The starting design is an 86-residue minibinder that lays its first and third helices against a largely helical face of its target, a DUF3310 domain-containing protein from Corynebacterium pygosceleis.

The target's sequence is: MPDLVNHPPHYSSHPFLPGECIDYTAHMGFVRGNAFKYLWRAGSKDNTVQDLEKALWYIQWLSRGGCADPTDGFPDDETPAHKIKVFGTIPELTSGACVELLDPEWELSLDAAFSFAAEALALARKETNA

The binder starts as: MSDDEEIELIREVFQKVFEFFEKAKEVLRAKDKDPEEAEELYEELEEFAEDLIDEIEELKEYDEEEKYFLEEIEDNIRKVKRRLAR

Structure prediction before any mutation:
């Protein structure tokens, strides 16, 4: 039986972000970390639509404000993920959303993250309904 | 419109949403360094956004299942444009 300490969601690599999910979420509060986690997981073989719906829920929660949202020491200063320039697939869109969650200092980061995640969800639903 | 044609339009629109946010970042970066350039970049962003919103409106008429999310994406673009006009 997996438990939260030993459950390895961070073992999955992401095609456009180096390292493991935990390398990023360890620097976040609960709400931002869950948004990031579900974006990271989206595009696996299981339940992409559900993961994106969860991610959007947490992003909207962040946008409303009023929650603790600590961020500190992200590795994004030196990652190539900032250079993603094409958004035609679900992994590219979720990577873009993740990158925006790693850049809280620019004031439109949550708006961009929301749009990219919503776009990924729309594509995922079209692929599921096809 | 066929399903294949709709998917292609969706992907084109979503690529343009990415380009919109890249333009928004350029405007914000320029405001700190060169306000005249920022104004020129904002005018380009505004025209790009108006065309993109028209395309999203057209897509919303064909895609009732995703209309809700397309409306939220459009609202987000309008919010960003208003924020940058200052």
């Amino acid at each position: 039986m997996p438990d939260l300490v030993n459950h390895p969601p961070h073992y999955s690599s992401h095609p456009f972000l180096p390292g493991e999910c935990i390398d990023y979420t360890a620097h976040m509060g609960f709400v931002r970390g869950n948004a990031f986690k579900y974006l990271w997981r989206a595009g696996s073989k299981d339940n992409t639509v559900q993961d994106l719906e969860k991610a959007l829920w947490y992003i909207q929660w962040l946008s409303r404000g009023g929650c603790a949202d600590p961020t500190d020491g992200f590795p994004d200063d030196e990652t190539p993920a900032h250079k993603i320039k094409v958004f035609g697939t679900i992994p590219e869109l979720t990577s873009g959303a993740c990158v925006e969650l790693l850049d809280p200092e620019w004031e439109l980061s949550l708006d961009a993250a929301f749009s990219f995640a919503a776009e990924a969800l729309a594509l995922a639903r079209k692929e599921t309904n096809a | 419109m066929s399903d294949d044609e709709e998917i292609e339009l969706i992907r084109e629109v979503f690529q343009k949403v990415f380009e919109f946010f890249e333009k928004a970042k350029e405007v914000l970066r320029a405001k700190d360094k060169d306000p005249e350039e920022a104004e020129e970049l904002y005018e380009e962003l505004e025209e790009f956004a108006e065309d993109l919103i028209d395309e999203i409106e057209e897509l919303k008429e064909y895609d009732e299942e995703e209309k809700y999310f397309l409306e939220e994406i459009e609202d987000n673009i309008r919010k960003v444009k208003r924020r940058l006009a200052r």

All structures here are computed, and every verdict on binding is a prediction drawn from them rather than a measurement.

On the binder's first helix, Phe14, Phe18 and Phe21 rest along the target helix that carries Asp111, Phe116 and Glu119. The third helix lies alongside, reaching the target's Phe114, Ala118 and Leu121. Salt bridges surround this core, with binder acids meeting the target's Arg125 and Lys126 at one end and binder bases meeting its Glu100 and Glu107 at the other. Each candidate is built from, and compared with, the best sequence so far, called the working design.

The first candidate changes phenylalanine 18 to histidine, in the binder's first helix, where the phenyl ring lies against the target's Phe87 and Phe116. Should this substitution be made, recognition of the target is predicted to improve greatly. His18 touches the target's Ser115 and Phe116 and forms a hydrogen bond with its Glu119. A compact ring with polar nitrogens plausibly suits a site that is part aromatic and part acidic, although contacts also shift elsewhere along the helix and may contribute. His18 enters the working design.

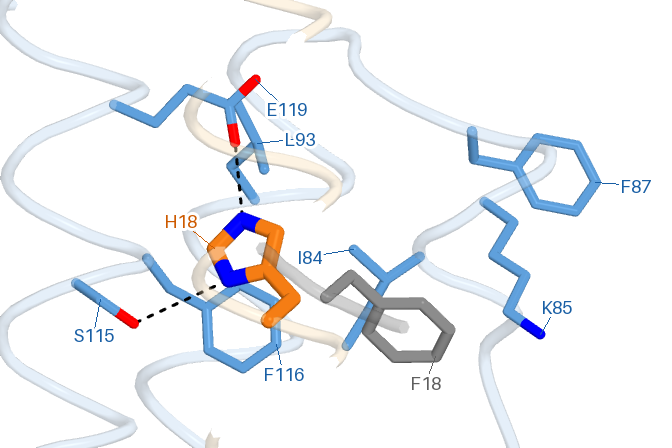
Phenylalanine 18 to histidine is shown with the old side chain in gray, the new one in orange, and target residues including Phe87, Phe116 and Glu119 in blue. Only one of the repeated predictions is pictured each time, with dashes for its possible hydrogen bonds; some don't hold up in repeat predictions, and the text doesn't count them.

Changing histidine 18 to lysine replaces that ring, and its bond to the target's Glu119, with a flexible cation. With lysine here, the binder is expected to grip the target far worse. Lys18 still touches the target's Phe116, but bonds to the backbone of its Ile90 instead of pairing with the acid. Placing the donor precisely seems to matter more than offering an opposite charge. His18 stays.

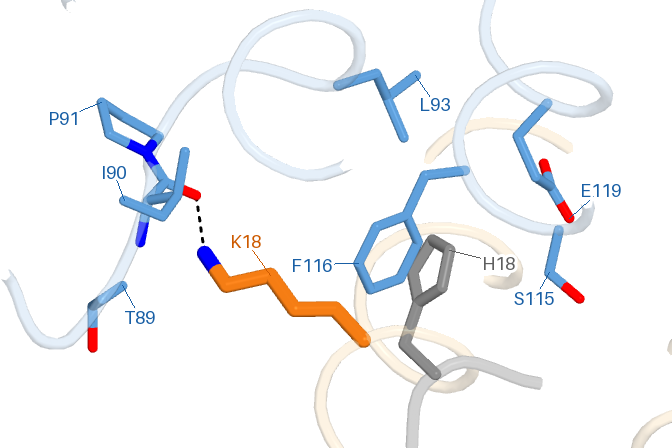
Histidine 18 to lysine is shown with the target's Ile90, Phe116 and Glu119.

One turn earlier, phenylalanine 14 to methionine removes a ring that rests on the target's Ala118 and Glu119. In the model, this appears to impair binding severely. Met14 touches the target's Leu93 and Glu119, while the start of the binder's helix loses packing against the target's Ala122 and Lys126. A flexible chain, though hydrophobic, may not seat the helix as a rigid ring does. Phe14 is kept.

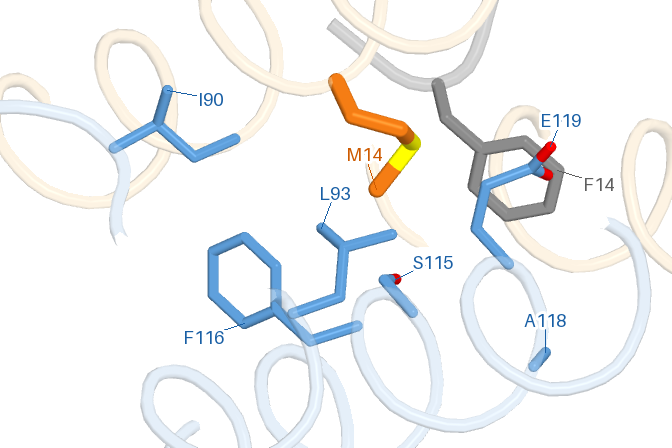
Phenylalanine 14 to methionine is shown with the target's Leu93, Ala118 and Glu119.

Arginine 11 to lysine alters a first-helix residue that hydrogen-bonds to the backbone of the target's Gly88 and leans on its Leu123. This variant's predicted affinity sinks far below that of the working design, and no reliable bound arrangement emerges. Since the charge is preserved, arginine's reach and its broad hydrogen-bonding tip are probably what count. Arg11 remains.

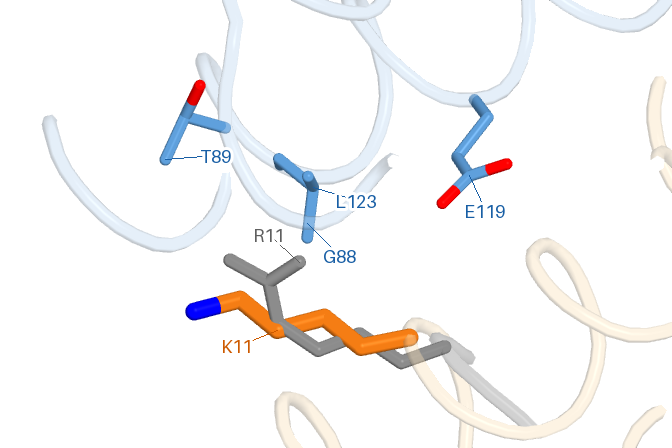
Arginine 11 to lysine is shown with the target's Gly88 and Leu123.

On the binder's third helix, glutamate 72 to isoleucine replaces an acid that lies against the target's Phe114. The computed effect on binding is favorable. Ile72 touches the same ring, so the likely gain lies in the quality of the contact: a branched hydrocarbon suits an aromatic surface better than a carboxylate that prefers water. Ile72 joins His18 in the working design.

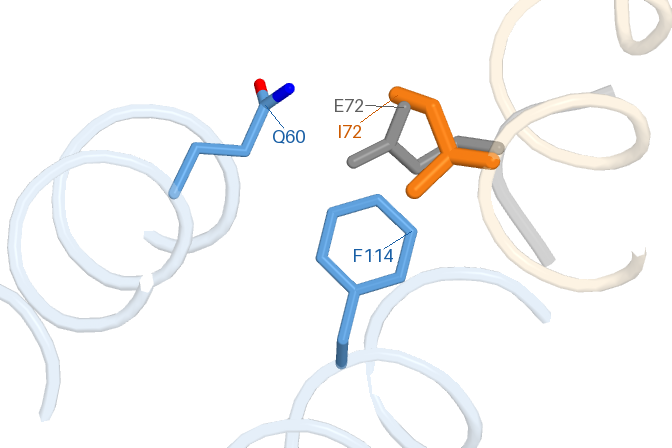
Glutamate 72 to isoleucine is shown with the target's Gln60 and Phe114.

A turn away, tyrosine 68 to aspartate removes a ring that only grazes the target's Gln60. If we introduce it, we can expect roughly steady binding. Asp68 makes no lasting contact, and its neighbors on the binder adjust theirs. The tyrosine probably contributes little, but with nothing gained it stays.

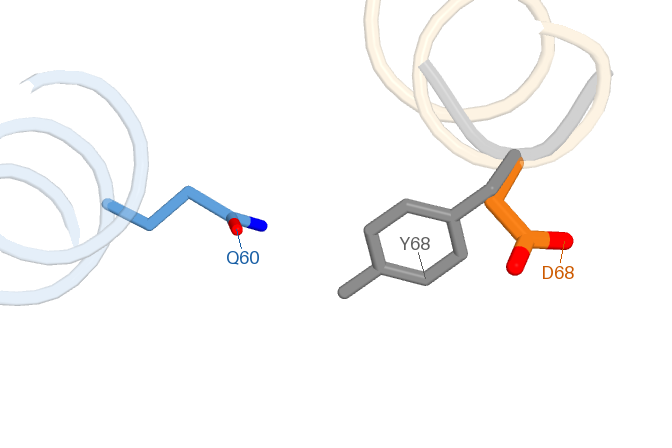
Tyrosine 68 to aspartate is shown with the target's Gln60.

Next door, phenylalanine 69 to isoleucine shrinks a side chain that touches the target's Leu56, Phe114 and Leu121. Should this change be made, modelled recognition continues essentially unaltered. Ile69 settles on the target's Ala118, and the binder's Ile73 picks up the target's Ser115. This repacking may make up for the lost ring. The substitution is not carried forward.

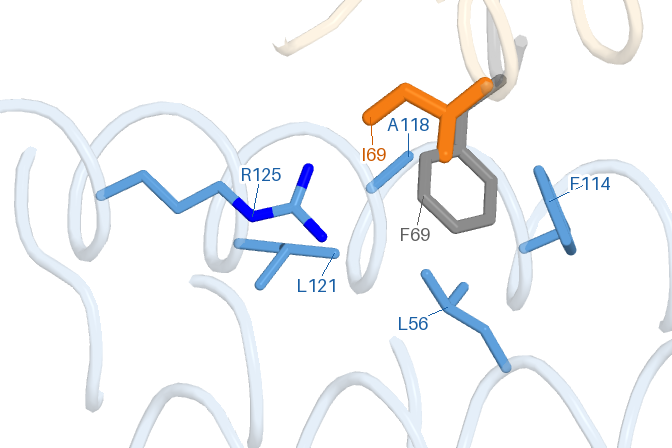
Phenylalanine 69 to isoleucine is shown with the target's Leu56, Phe114, Ala118 and Leu121.

Arginine 86 to glutamine changes the binder's C-terminal residue, which has no stable partner on the target. With it, the binder is predicted to grip about as well as before. Gln86 finds no partner either, so this position is probably too remote to matter. The working design is unchanged.

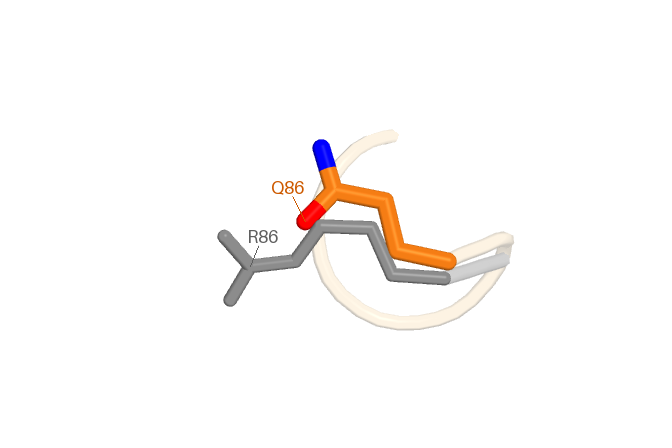
Arginine 86 to glutamine is shown, with no target residue near enough to draw.

Lysine 79 to arginine lengthens a third-helix side chain that pairs with the target's Asp111 in the starting design but has no persistent contact in the working design. The substitution appears to have no real effect on predicted binding. Arg79 forms a salt bridge with that aspartate, while the binder's Leu28 loses touch with the target's Trp106 and Leu108. Gains and losses may cancel, and Lys79 stays.

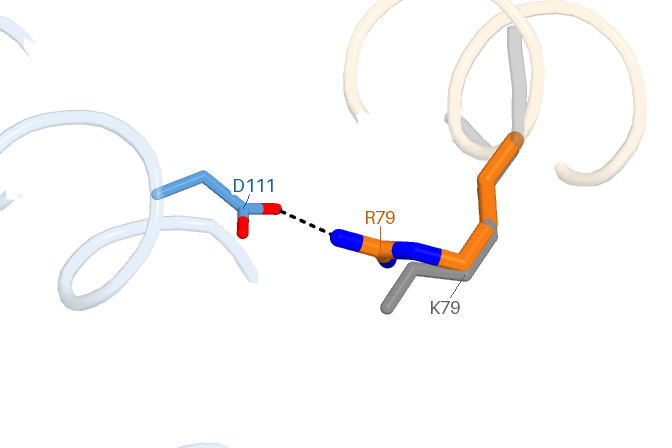
Lysine 79 to arginine is shown with the target's Asp111.

Back on the first helix, glutamine 15 to alanine removes a hydrogen bond to the backbone of the target's Lys85. The variant's computed affinity stays about level with the working design's. Ala15 has no regular contact, and the salt bridge from the binder's Lys25 to the target's Glu100 also lapses. Such polar links may be worth little when water can replace them. Gln15 is retained.

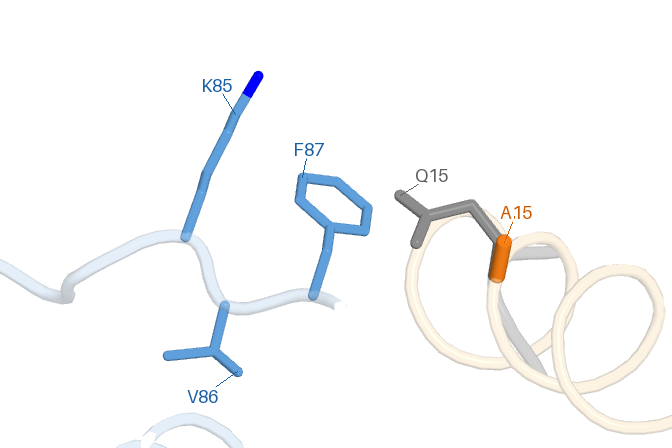
Glutamine 15 to alanine is shown with the target's Lys85, Val86 and Phe87.

Glutamate 66 to serine shortens a third-helix residue that rests on the target's Ala122 and forms a salt bridge with its Arg125. The predicted effect on binding is neutral. Ser66 merely brushes both, which suggests that this ion pair adds little net stability. The candidate is set aside.

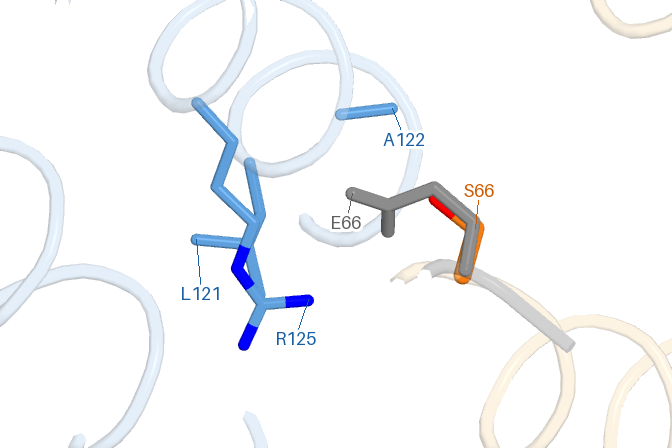
Glutamate 66 to serine is shown with the target's Ala122 and Arg125.

Isoleucine 73 to tyrosine places a ring in the middle of the third helix, where the isoleucine meets the target's Phe114. If we introduce it, the prediction is much looser binding. The complex can no longer be modelled with confidence, so the new contacts are unknown, but tyrosine may be too bulky for the space between the helices. Ile73 stays.

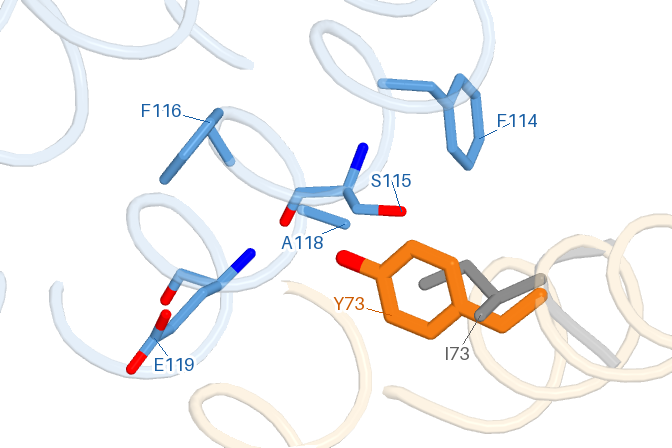
Isoleucine 73 to tyrosine is laid onto the earlier design's pose, beside the target's Phe114, Ser115 and Ala118.

Late in the first helix, leucine 28 to tyrosine changes a residue that touches the target's Trp106, Glu107 and Leu108. Should it be made, recognition is expected to remain much the same. Tyr28 lies against the target's Glu105 and Leu108, so this loop seems to accept a larger side chain without rewarding it. Leu28 is kept.

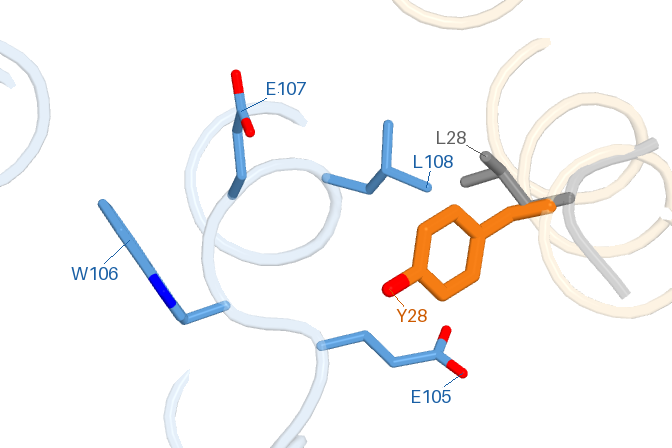
Leucine 28 to tyrosine is shown with the target's Glu105, Trp106, Glu107 and Leu108.

Phenylalanine 14 to arginine puts a charge in place of the binder ring that now covers the target's Ser115, Ala118 and Glu119. With arginine, the binder's predicted grip is far worse, and its placement on the target is uncertain. The nearby acid presumably cannot repay the cost of losing the ring and burying a charge. Phe14 remains.

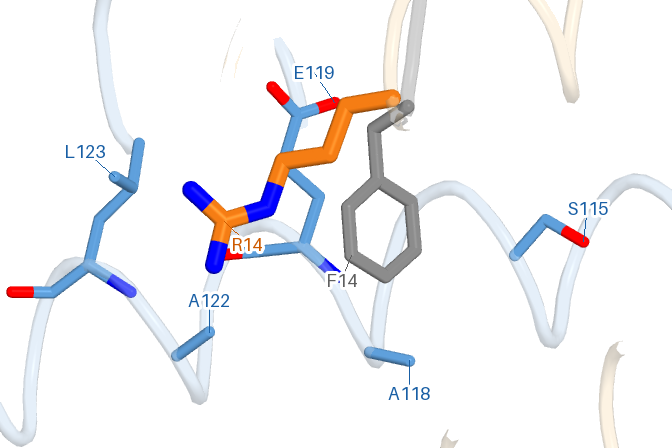
Phenylalanine 14 to arginine is laid onto the earlier design's pose, beside the target's Ser115, Ala118 and Glu119.

Aspartate 3 to alanine removes an acid at the start of the binder's first helix that has no settled contact with the target. In the model, it appears to leave binding as it is. Ala3 is equally unengaged, as would fit a position outside the interface, and it is not adopted.

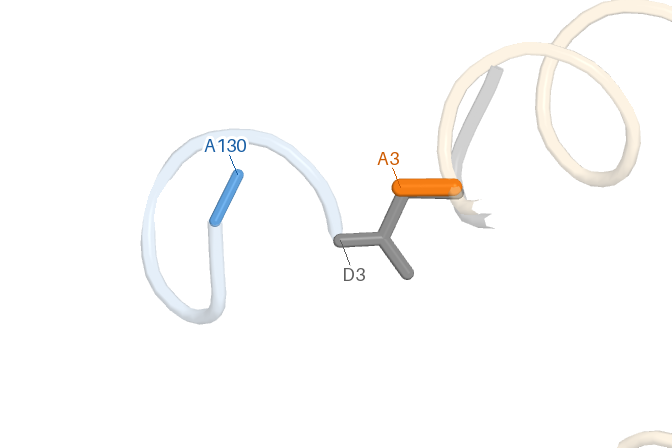
Aspartate 3 to alanine is shown with the target's Ala130.

A turn further along, glutamate 6 to valine replaces a side chain that lies along the target's Lys126 and forms a salt bridge with it. This variant's predicted affinity holds about level. Val6 hardly reaches the lysine, but the binder's Asp63 also pairs with that residue, which may make the glutamate dispensable. The working design keeps Glu6.

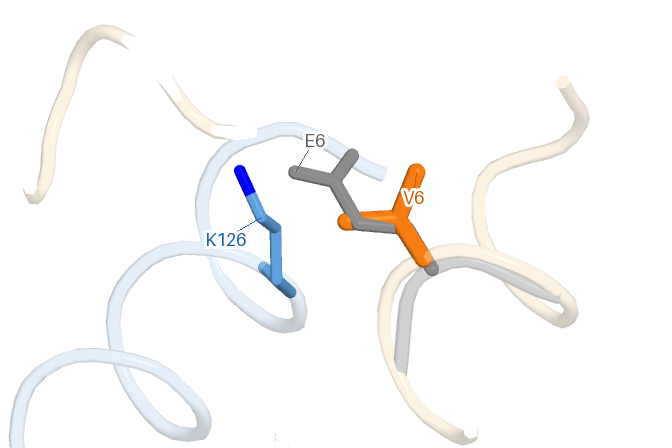
Glutamate 6 to valine is shown with the target's Lys126.

Phenylalanine 14 to histidine puts a smaller, more polar ring where the binder meets the target's Ser115, Ala118 and Glu119. The computed effect on binding is strongly detrimental, and no trustworthy pose is found. The histidine that suits position 18 probably offers too little nonpolar surface here, against the target's Ala118. Phe14 stays.

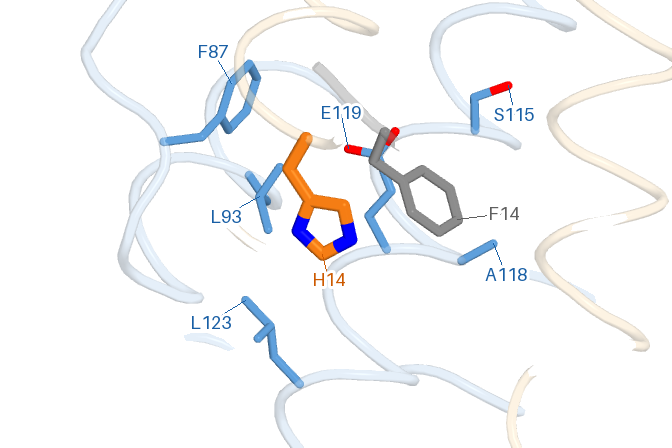
Phenylalanine 14 to histidine is laid onto the earlier design's pose, beside the target's Leu93, Ser115, Ala118 and Glu119.

Phenylalanine 14 to tyrosine adds a hydroxyl to the ring lying on that same target patch. If we introduce it, we see steady binding in the model. Tyr14 still covers the target's Ala118 and Glu119, although the binder's Glu65 loses its hydrogen bonds to the target's Arg125 and Asn129. Set beside methionine, arginine and histidine, this suggests that the site needs a six-membered aromatic ring. Tyrosine brings no advantage and is not taken up.

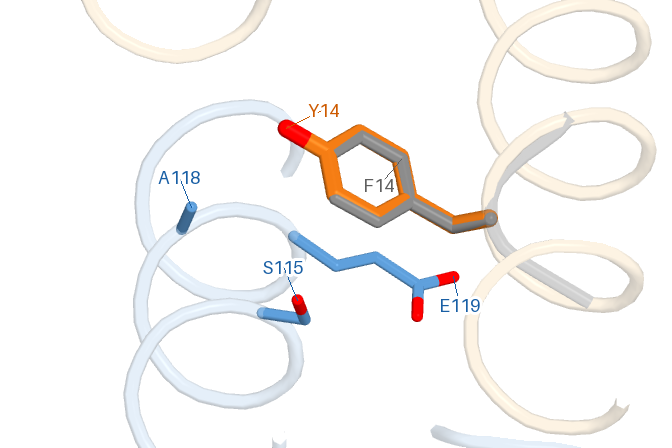
Phenylalanine 14 to tyrosine is shown with the target's Ser115, Ala118 and Glu119.

Glutamate 6 to lysine reverses the binder's charge in a salt bridge with the target's Lys126. Should this substitution be made, predicted recognition carries on much as before. Lys6 still lies against the target lysine, and the binder's Glu66 gains a salt bridge to it, perhaps compensating for the one lost. Glu6 is retained.

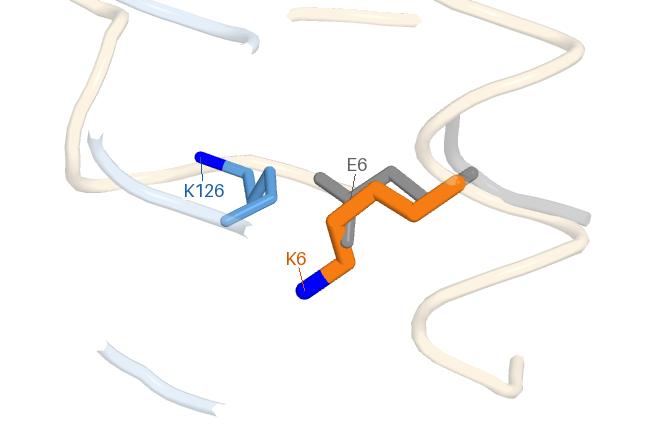
Glutamate 6 to lysine is shown with the target's Lys126.

The best design overall combines phenylalanine 18 to histidine with glutamate 72 to isoleucine. It is predicted to bind far better than the starting design, and its interface is modelled with confidence.

Its sequence is: MSDDEEIELIREVFQKVHEFFEKAKEVLRAKDKDPEEAEELYEELEEFAEDLIDEIEELKEYDEEEKYFLEIIEDNIRKVKRRLAR

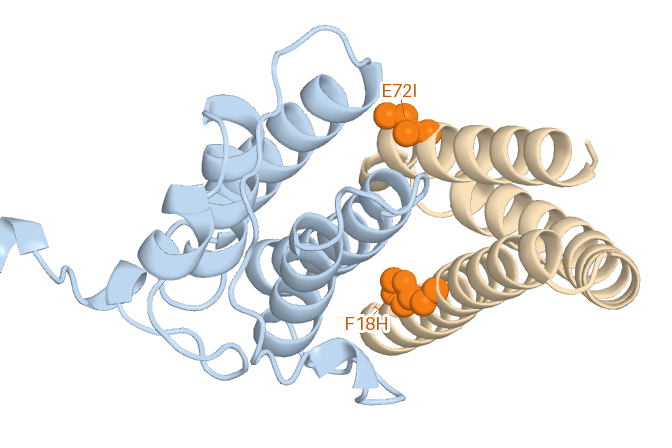
The whole final complex is shown with the target in pale blue, the binder in pale orange, and the binder's His18 and Ile72 side chains as orange spheres.

The predictions favor a binder closely fitted to the target helix from Phe114 to Leu123. On the binder's first helix, that means arginine at 11 to reach the backbone of the target's Gly88, phenylalanine or tyrosine at 14 to cover its Ala118 and Glu119, and histidine at 18 to lie against its Phe116 while bonding to its Glu119. On the third helix, they favor isoleucines at 72 and 73 against the target's Phe114, with either phenylalanine or isoleucine at 69.

The binder substitutions to avoid are lysine at 11 or 18, tyrosine at 73, and methionine, arginine or histidine at 14. Positions 3, 6, 15, 28, 66, 68, 79 and 86 tolerate the changes tried, and adding or removing a peripheral salt bridge makes little predicted difference. The computed gains come from matching side-chain shape and polarity at the center of the interface.